# Designing a nanobody against a flavodoxin-like protein

The target was a flavodoxin-like domain-containing protein from Candidatus Poseidoniales.

Target sequence: MIEKENQIGIYYGSQTGNAELLASDAGALATAYGFENKVAGLDEISVEEFSQNKFVIICTSTWGDGEQPDNAQEMYDMISEVSNDALSGTHFAVLGIGDTAFEMFCESAREWDSLLEQKGGLRTFERAECDVDYEDEADEWLVSTLELMKTEQEKED

Starting nanobody, numbered sequentially along the chain: QVQLQESGGGLVQAGGSLRLSCAASGGTSSIAVVGWFRQAPGKEREFVAASRWGSGSTYYADSVRGRFTISRDNAKNTVYLEMNSLKPEDTAVYYCAAMLKLSDFISRPQFYDFWGQGTQVTVSS

Modelled complex:
Amino acid sequence: MIEKENQIGIYYGSQTGNAELLASDAGALATAYGFENKVAGLDEISVEEFSQNKFVIICTSTWGDGEQPDNAQEMYDMISEVSNDALSGTHFAVLGIGDTAFEMFCESAREWDSLLEQKGGLRTFERAECDVDYEDEADEWLVSTLELMKTEQEKED
Amino acid sequence: QVQLQESGGGLVQAGGSLRLSCAASGGTSSIAVVGWFRQAPGKEREFVAASRWGSGSTYYADSVRGRFTISRDNAKNTVYLEMNSLKPEDTAVYYCAAMLKLSDFISRPQFYDFWGQGTQVTVSS
């Protein structure tokens, strides 16, 4: 049994920097809650690093016809190929930014949310799907998510 | 500093085709996205299509997908909207718009910095 590191991986998929800023905000908030955490682009980590976390937060935007951001596609593909229990012991939550004018609204976030569960992850909080006025909704979602993750962290193994 | 000029509007029968042009000048190297919007009488301006200036990636409103094609002639700094299978519901003033700073919200007119004057498209029954 591979034991997960007691930390939060906070990873972003972003082309404009908005999801990156949200991930940075999540990192600052996680530190205030007492979490060891790392904020990084999905293109800046390895599958092994991704898989070592007890907690994962994904912040991602959706583009065009439901495409992953450029910096997220390769990691998404690699995680899709790991074993279906690779994320057992990982608790996750996904924050999505998209544009409601497109049918594939927040599809990147939906895909990550589904994939993490498929690979054995346990959803901490329902994913957020935010439009142009995302900042307040995202902030509230982050507080709720980190409170739930803190509750989970405080449980005995 | 960016200036946009639309042309190609007119009257067309339902089922017909029309090609709109948007000529861009003045600081075009700073453009991130060119988009097409339309506004029918009594309605708000709505997104139609957009193209990223550098990559050429294209985006379409669901109501026009498969019927409209956005394209760009880099040598002329001109963006085209090829409209096929036109319907009376497509009747509107069509606007070309330029976005300087790339946004996650390409469909939202408030993120576009420069606008053309508009060209009327009328589709008769």

Every structure and every effect on binding described here came from computation, not from experiment.

## Aromatic positions in CDR3 and CDR2

The first candidate carried F105V in the binder's CDR3, and it seemed from the prediction to leave affinity far lower. In the starting design, F105 lay against target I97, G98, D131, V132 and Y134. With valine, the complex could not be modeled reliably, but a short, branched side chain probably could not cover the same surface as the ring. The starting design remained the template, the best design so far, on which each new candidate was built.

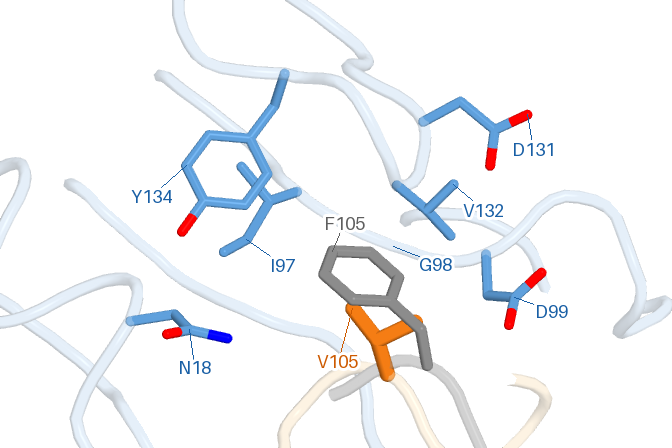
F105V, with the old side chain in gray, the new one in orange and target residues, including I97, V132 and Y134, in blue. Throughout, dashed lines are the polar contacts of just the one model drawn; the description keeps to bonds found in a majority of the models.

According to the model, Y59Q in CDR2 likely had little effect on binding. Tyrosine had rested on target G64 and F102. Glutamine kept both contacts and hydrogen-bonded to the G64 backbone, while binder R52 gained contact with target W63 and a salt bridge to D70. These additions brought no clear advantage, and the edit was not kept.

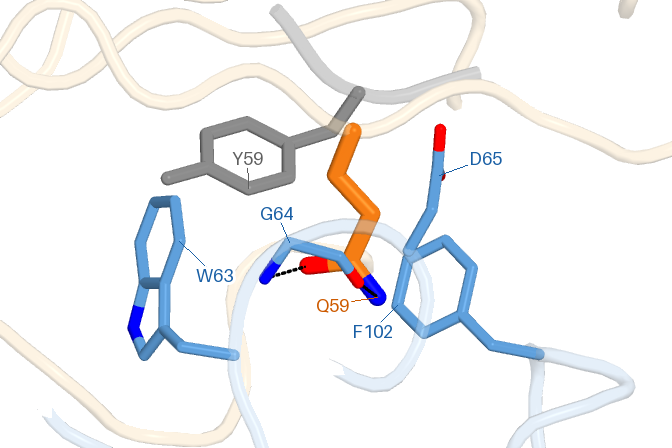
Y59Q beside target W63, G64, D65 and F102.

When L102T, F105R and S107Y were made together in CDR3, predicted binding fell sharply. In the template, binder L102 touched target T16 and W63, F105 covered the patch around V132, and S107 hydrogen-bonded to D99 and lay against target F102. The candidate had no trustworthy placement on the target. Lost nonpolar contact and crowding at position 107 were both plausible causes, but no edit could be singled out.

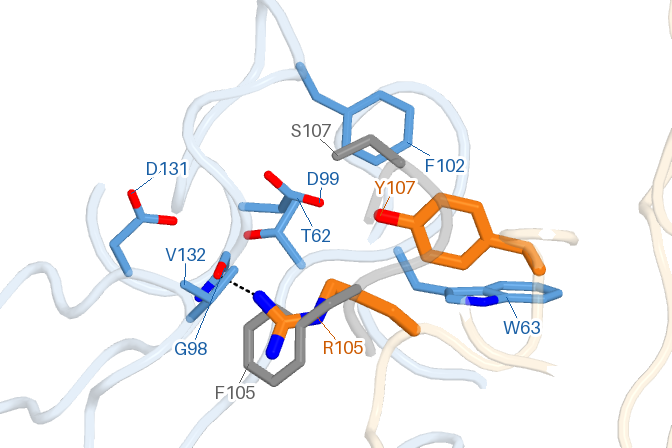
F105R and S107Y near target W63, D99, F102 and V132.

The computed verdict on F105Y was that it was detrimental, though less so than F105V. Tyrosine preserved the ring that had contacted target I97, V132 and Y134 and added only a hydroxyl, yet its binding geometry was uncertain. Together, the two single edits suggested that this site suited a large ring without a polar tip.

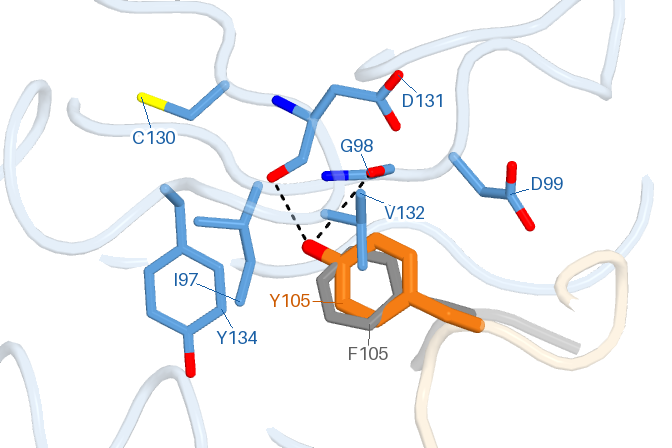
F105Y among target I97, G98, D131, V132 and Y134.

The modeling suggested that Y59K loosened binding relative to the template. No dependable structure showed what became of the tyrosine's contacts with target G64 and F102. Since neutral glutamine had been tolerated, lysine's charge may have been a poor fit for this surface, despite the nearby target D65.

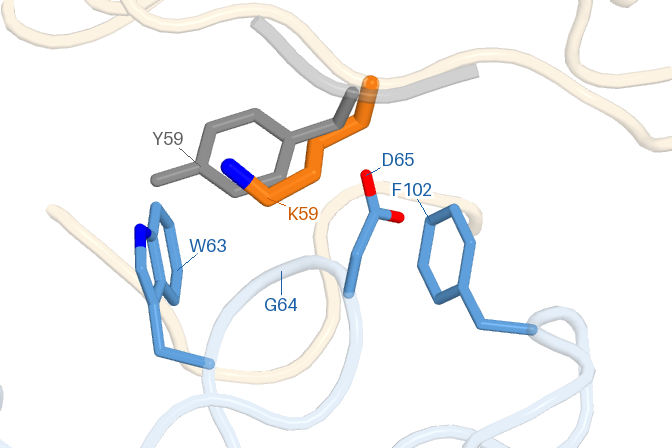
Y59K near target W63, G64, D65 and F102.

## CDR3 around target T16 and N18

D104S appeared to leave predicted affinity much lower. The binder's aspartate had hydrogen-bonded to target T16 and N18 and also pressed against T16. The serine variant could not be placed with confidence. Serine is shorter and uncharged, so it probably could not stand in for a carboxylate that engaged both residues.

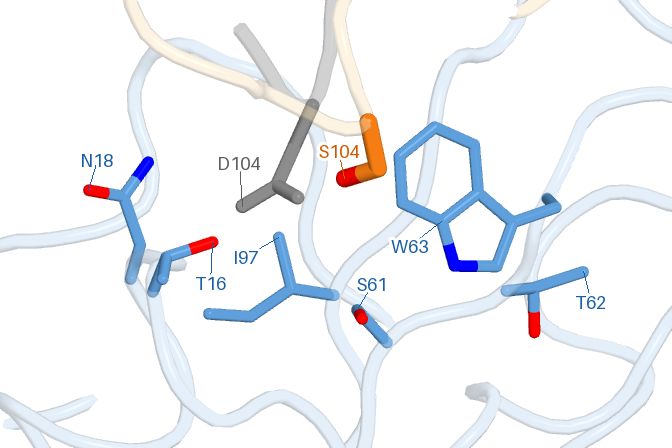
D104S with target T16, N18, S61 and W63.

The next candidate combined R52Q in CDR2 with D104E and Q110R in CDR3, and by the model's account it likely enhanced binding greatly. Glutamate, one methylene longer than aspartate, kept the hydrogen bonds to target T16 and N18 and extended its packing to N18, W63 and I97. Binder Q110 had only grazed target V132, whereas R110 formed a salt bridge with D133. Q52 gave up the arginine's hydrogen bond to target Q15 and only brushed Q15 and W63.

Elsewhere, binder S57 gained a hydrogen bond to target E67, and Y59 gained one to the G64 backbone. This comparison could not divide the credit among the edits. All three were carried forward in the new template.

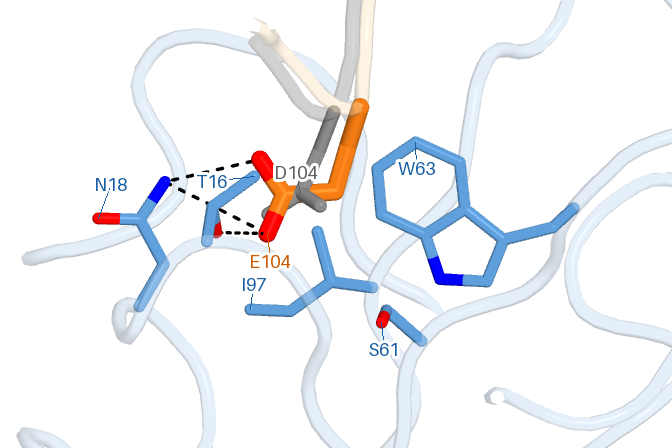
D104E with target T16, N18, S61, W63 and I97.

With L102I, S107T and F111A made in this template, computed binding dropped steeply, and no reliable complex emerged. The first two edits placed branching next to the backbone, where binder L102 had met target T16 and W63 and where S107 had bonded to D99. The third removed the ring that lay on target V132. Any of these could have disturbed the fit of CDR3.

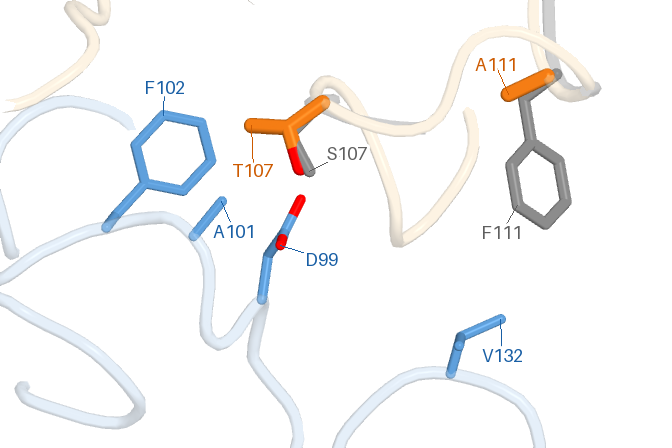
S107T and F111A near target D99, F102 and V132, with the variant laid onto the template's pose.

A candidate bearing L102Q, S103D and E104D was predicted to be strongly detrimental. Binder Q102 still touched target W63 but lost the leucine's contact with T16. D103 hydrogen-bonded to target N18, where serine had only skimmed T16 and W63. D104 bonded to T16, N18 and W63 but no longer packed against W63 or I97.

The hydrogen bonds from binder S57 and Y59 also disappeared, as did the contact between F105 and target I97. New polar contacts apparently did not make up for these losses, although the three edits could not be judged separately.

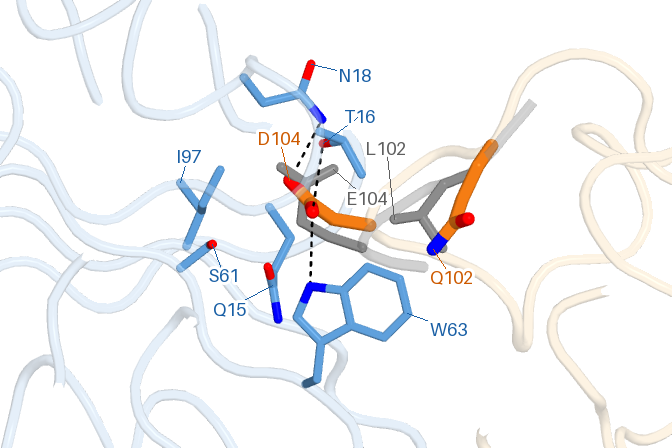
E104D and L102Q near target T16, N18, W63 and I97.

Modeling indicated that S57A, L102N and S107T together loosened binding greatly. Alanine lacked the hydroxyl of binder S57, which had bonded to target E67. Asparagine put a polar group where leucine had met T16 and W63, and threonine added bulk beside D99. Without a credible structure, the cause remained unresolved, and the template stood.

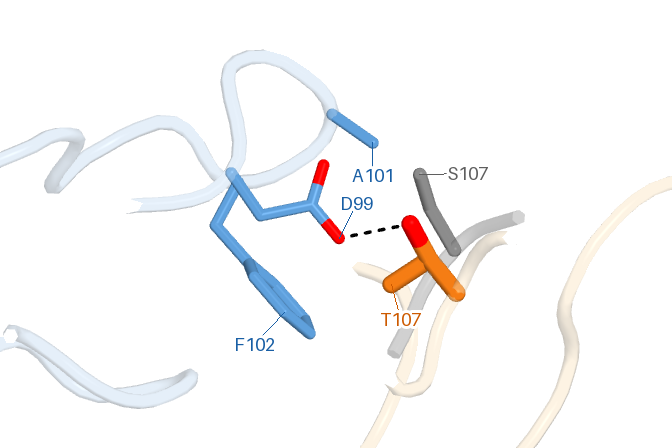
S107T beside target D99, A101 and F102.

## CDR2 along the target's W63–D70 stretch

S55R seemed to leave modeled affinity higher. The binder's serine had made no consistent contact with the target. Arginine formed salt bridges with target E67 and D70, lay against Q15, and hydrogen-bonded to both Q15 and the backbone of Q68. Its length and positive charge probably let a previously idle position reach this acidic patch. The candidate became the template.

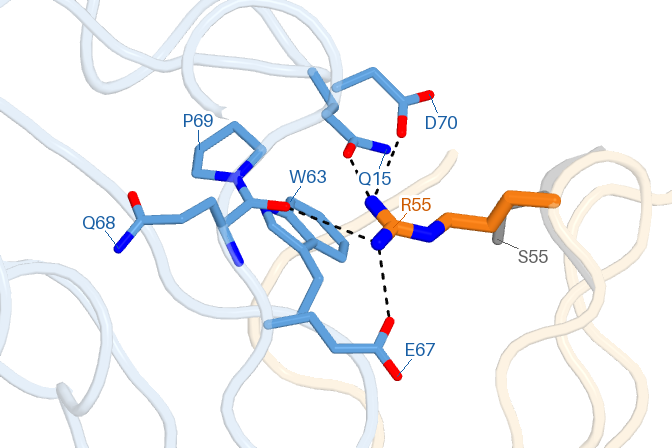
S55R with target Q15, E67, Q68 and D70.

The model indicated that S57N likely diminished binding. Asparagine settled against target G64 and lost the hydrogen bond that serine had made to E67. The larger amide was apparently a poorer fit here than the small hydroxyl, and the edit was dropped.

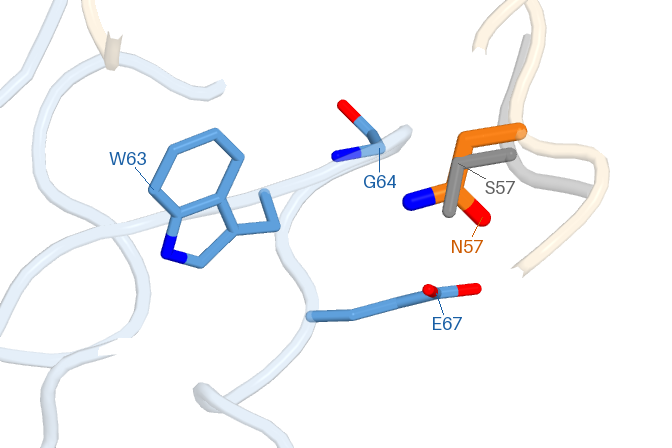
S57N near target W63, G64 and E67.

When S57Q was made instead, predicted binding also went down. Glutamine kept the bond to target E67 and touched G64, so loss of that bond could not explain both results. Neighboring binder R55 gained packing against target D70 but lost its hydrogen bond to the Q68 backbone. The simplest inference was that position 57 needed to stay small, and serine was retained.

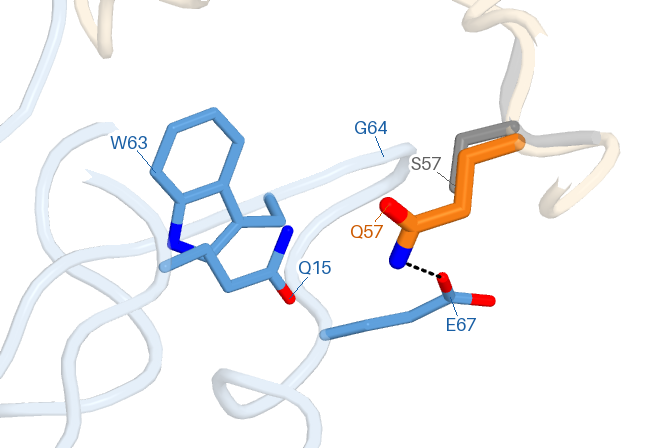
S57Q near target Q15, W63, G64 and E67.

The computation judged Y59N highly detrimental. In this template, tyrosine lay against target W63, G64 and F102 and hydrogen-bonded to the G64 backbone. Asparagine retained only the F102 contact, and the bonds from binder R55 to target Q68 and from S57 to E67 were lost too. Given the earlier results with glutamine and lysine, position 59 seemed to need a neutral side chain long enough to reach G64.

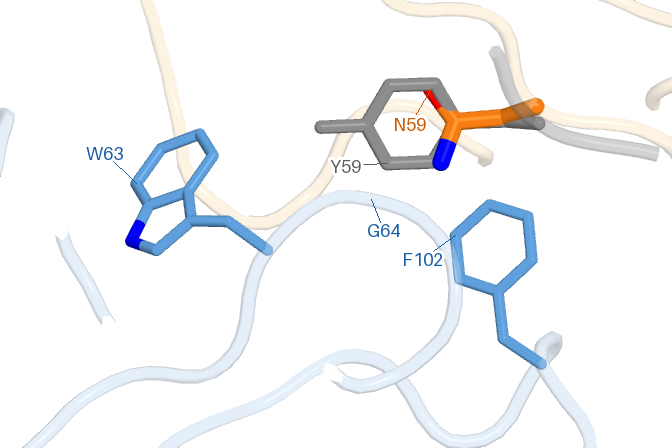
Y59N beside target W63, G64 and F102.

## Binder positions 103 and 104

The modeled complex suggested that S103Q tightened binding relative to the template. Serine had made only glancing contact with target T16 and W63, whereas glutamine hydrogen-bonded to N18. Aspartate had made such a bond earlier, but alongside other edits that obscured its value. Here the edit stood alone, and the longer, neutral amide probably helped by adding a bond next to those of binder E104. It was carried into the template.

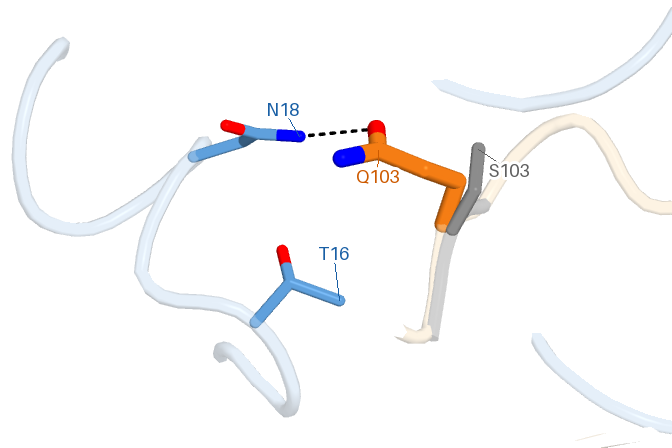
S103Q beside target T16 and N18.

E104D, made alone, appeared to leave computed affinity far lower. Aspartate still hydrogen-bonded to target T16 and N18 and touched W63, but it lost the glutamate's contacts with S61 and I97. The bonds from binder Q103 to target N18 and from S57 to E67 also vanished. Because the charge was unchanged, the comparison pointed to reach as the reason glutamate suited this site. It also suggested that D104E had contributed to the earlier three-edit gain. Glutamate was retained.

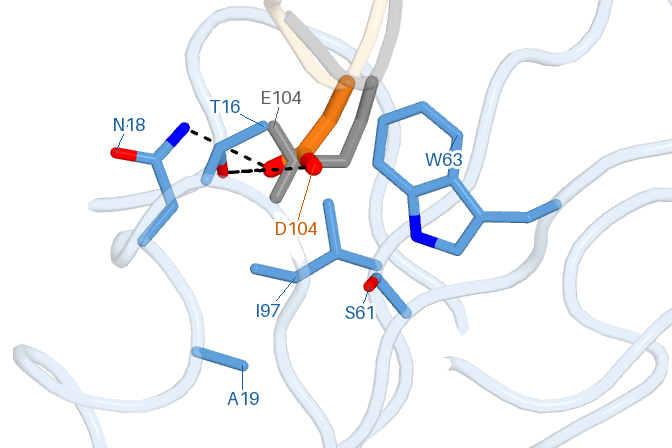
E104D with target T16, N18, S61, W63 and I97.

## What the target wants from a binder

The best design carried R52Q, S55R, S103Q, D104E and Q110R. Its interface was modeled with confidence, and it was predicted to bind far better than the starting nanobody.

Final sequence: QVQLQESGGGLVQAGGSLRLSCAASGGTSSIAVVGWFRQAPGKEREFVAASQWGRGSTYYADSVRGRFTISRDNAKNTVYLEMNSLKPEDTAVYYCAAMLKLQEFISRPRFYDFWGQGTQVTVSS

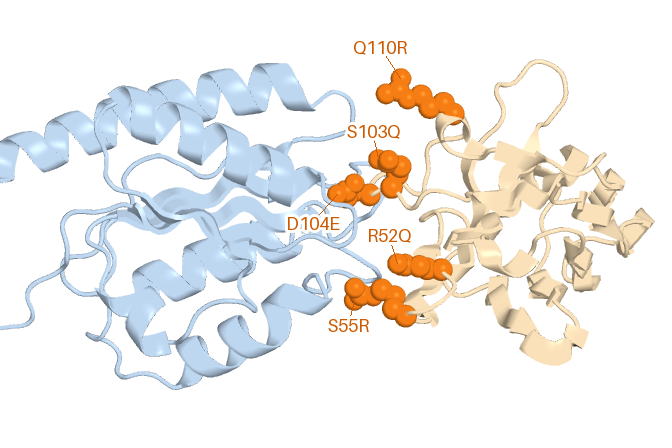
The whole final complex, with the target in pale blue, the binder in pale orange and the side chains that differ from the start as orange spheres.

In CDR3, the predictions favored glutamate at binder position 104, long enough to bond with target T16 and N18 while reaching S61 and I97. They favored glutamine at 103, beside target N18, and phenylalanine at 105, against V132 and Y134. Binder L102, S107 and F111 met target W63, D99 and V132, respectively. Every candidate that altered them fared much worse, but they were only changed in combinations, so their individual importance remained uncertain.

In CDR2, the predictions favored arginine at 55 for target E67 and D70, a small serine at 57 for E67, and a long, neutral residue at 59 for G64 and F102. Tyrosine served there, and glutamine did about as well in the starting design. Further salt bridges joined binder R65, R108 and R110 to target D65, D131 and D133, respectively, though none was tested alone.

The changes to avoid, according to the predictions, were a shorter side chain at 104, a smaller or more polar one at 105, a bulkier amide at 57, and lysine or asparagine at 59. Overall, the modeled target favored positive charge directed at its acidic patches, provided that each side chain also had the length and shape to fit its site.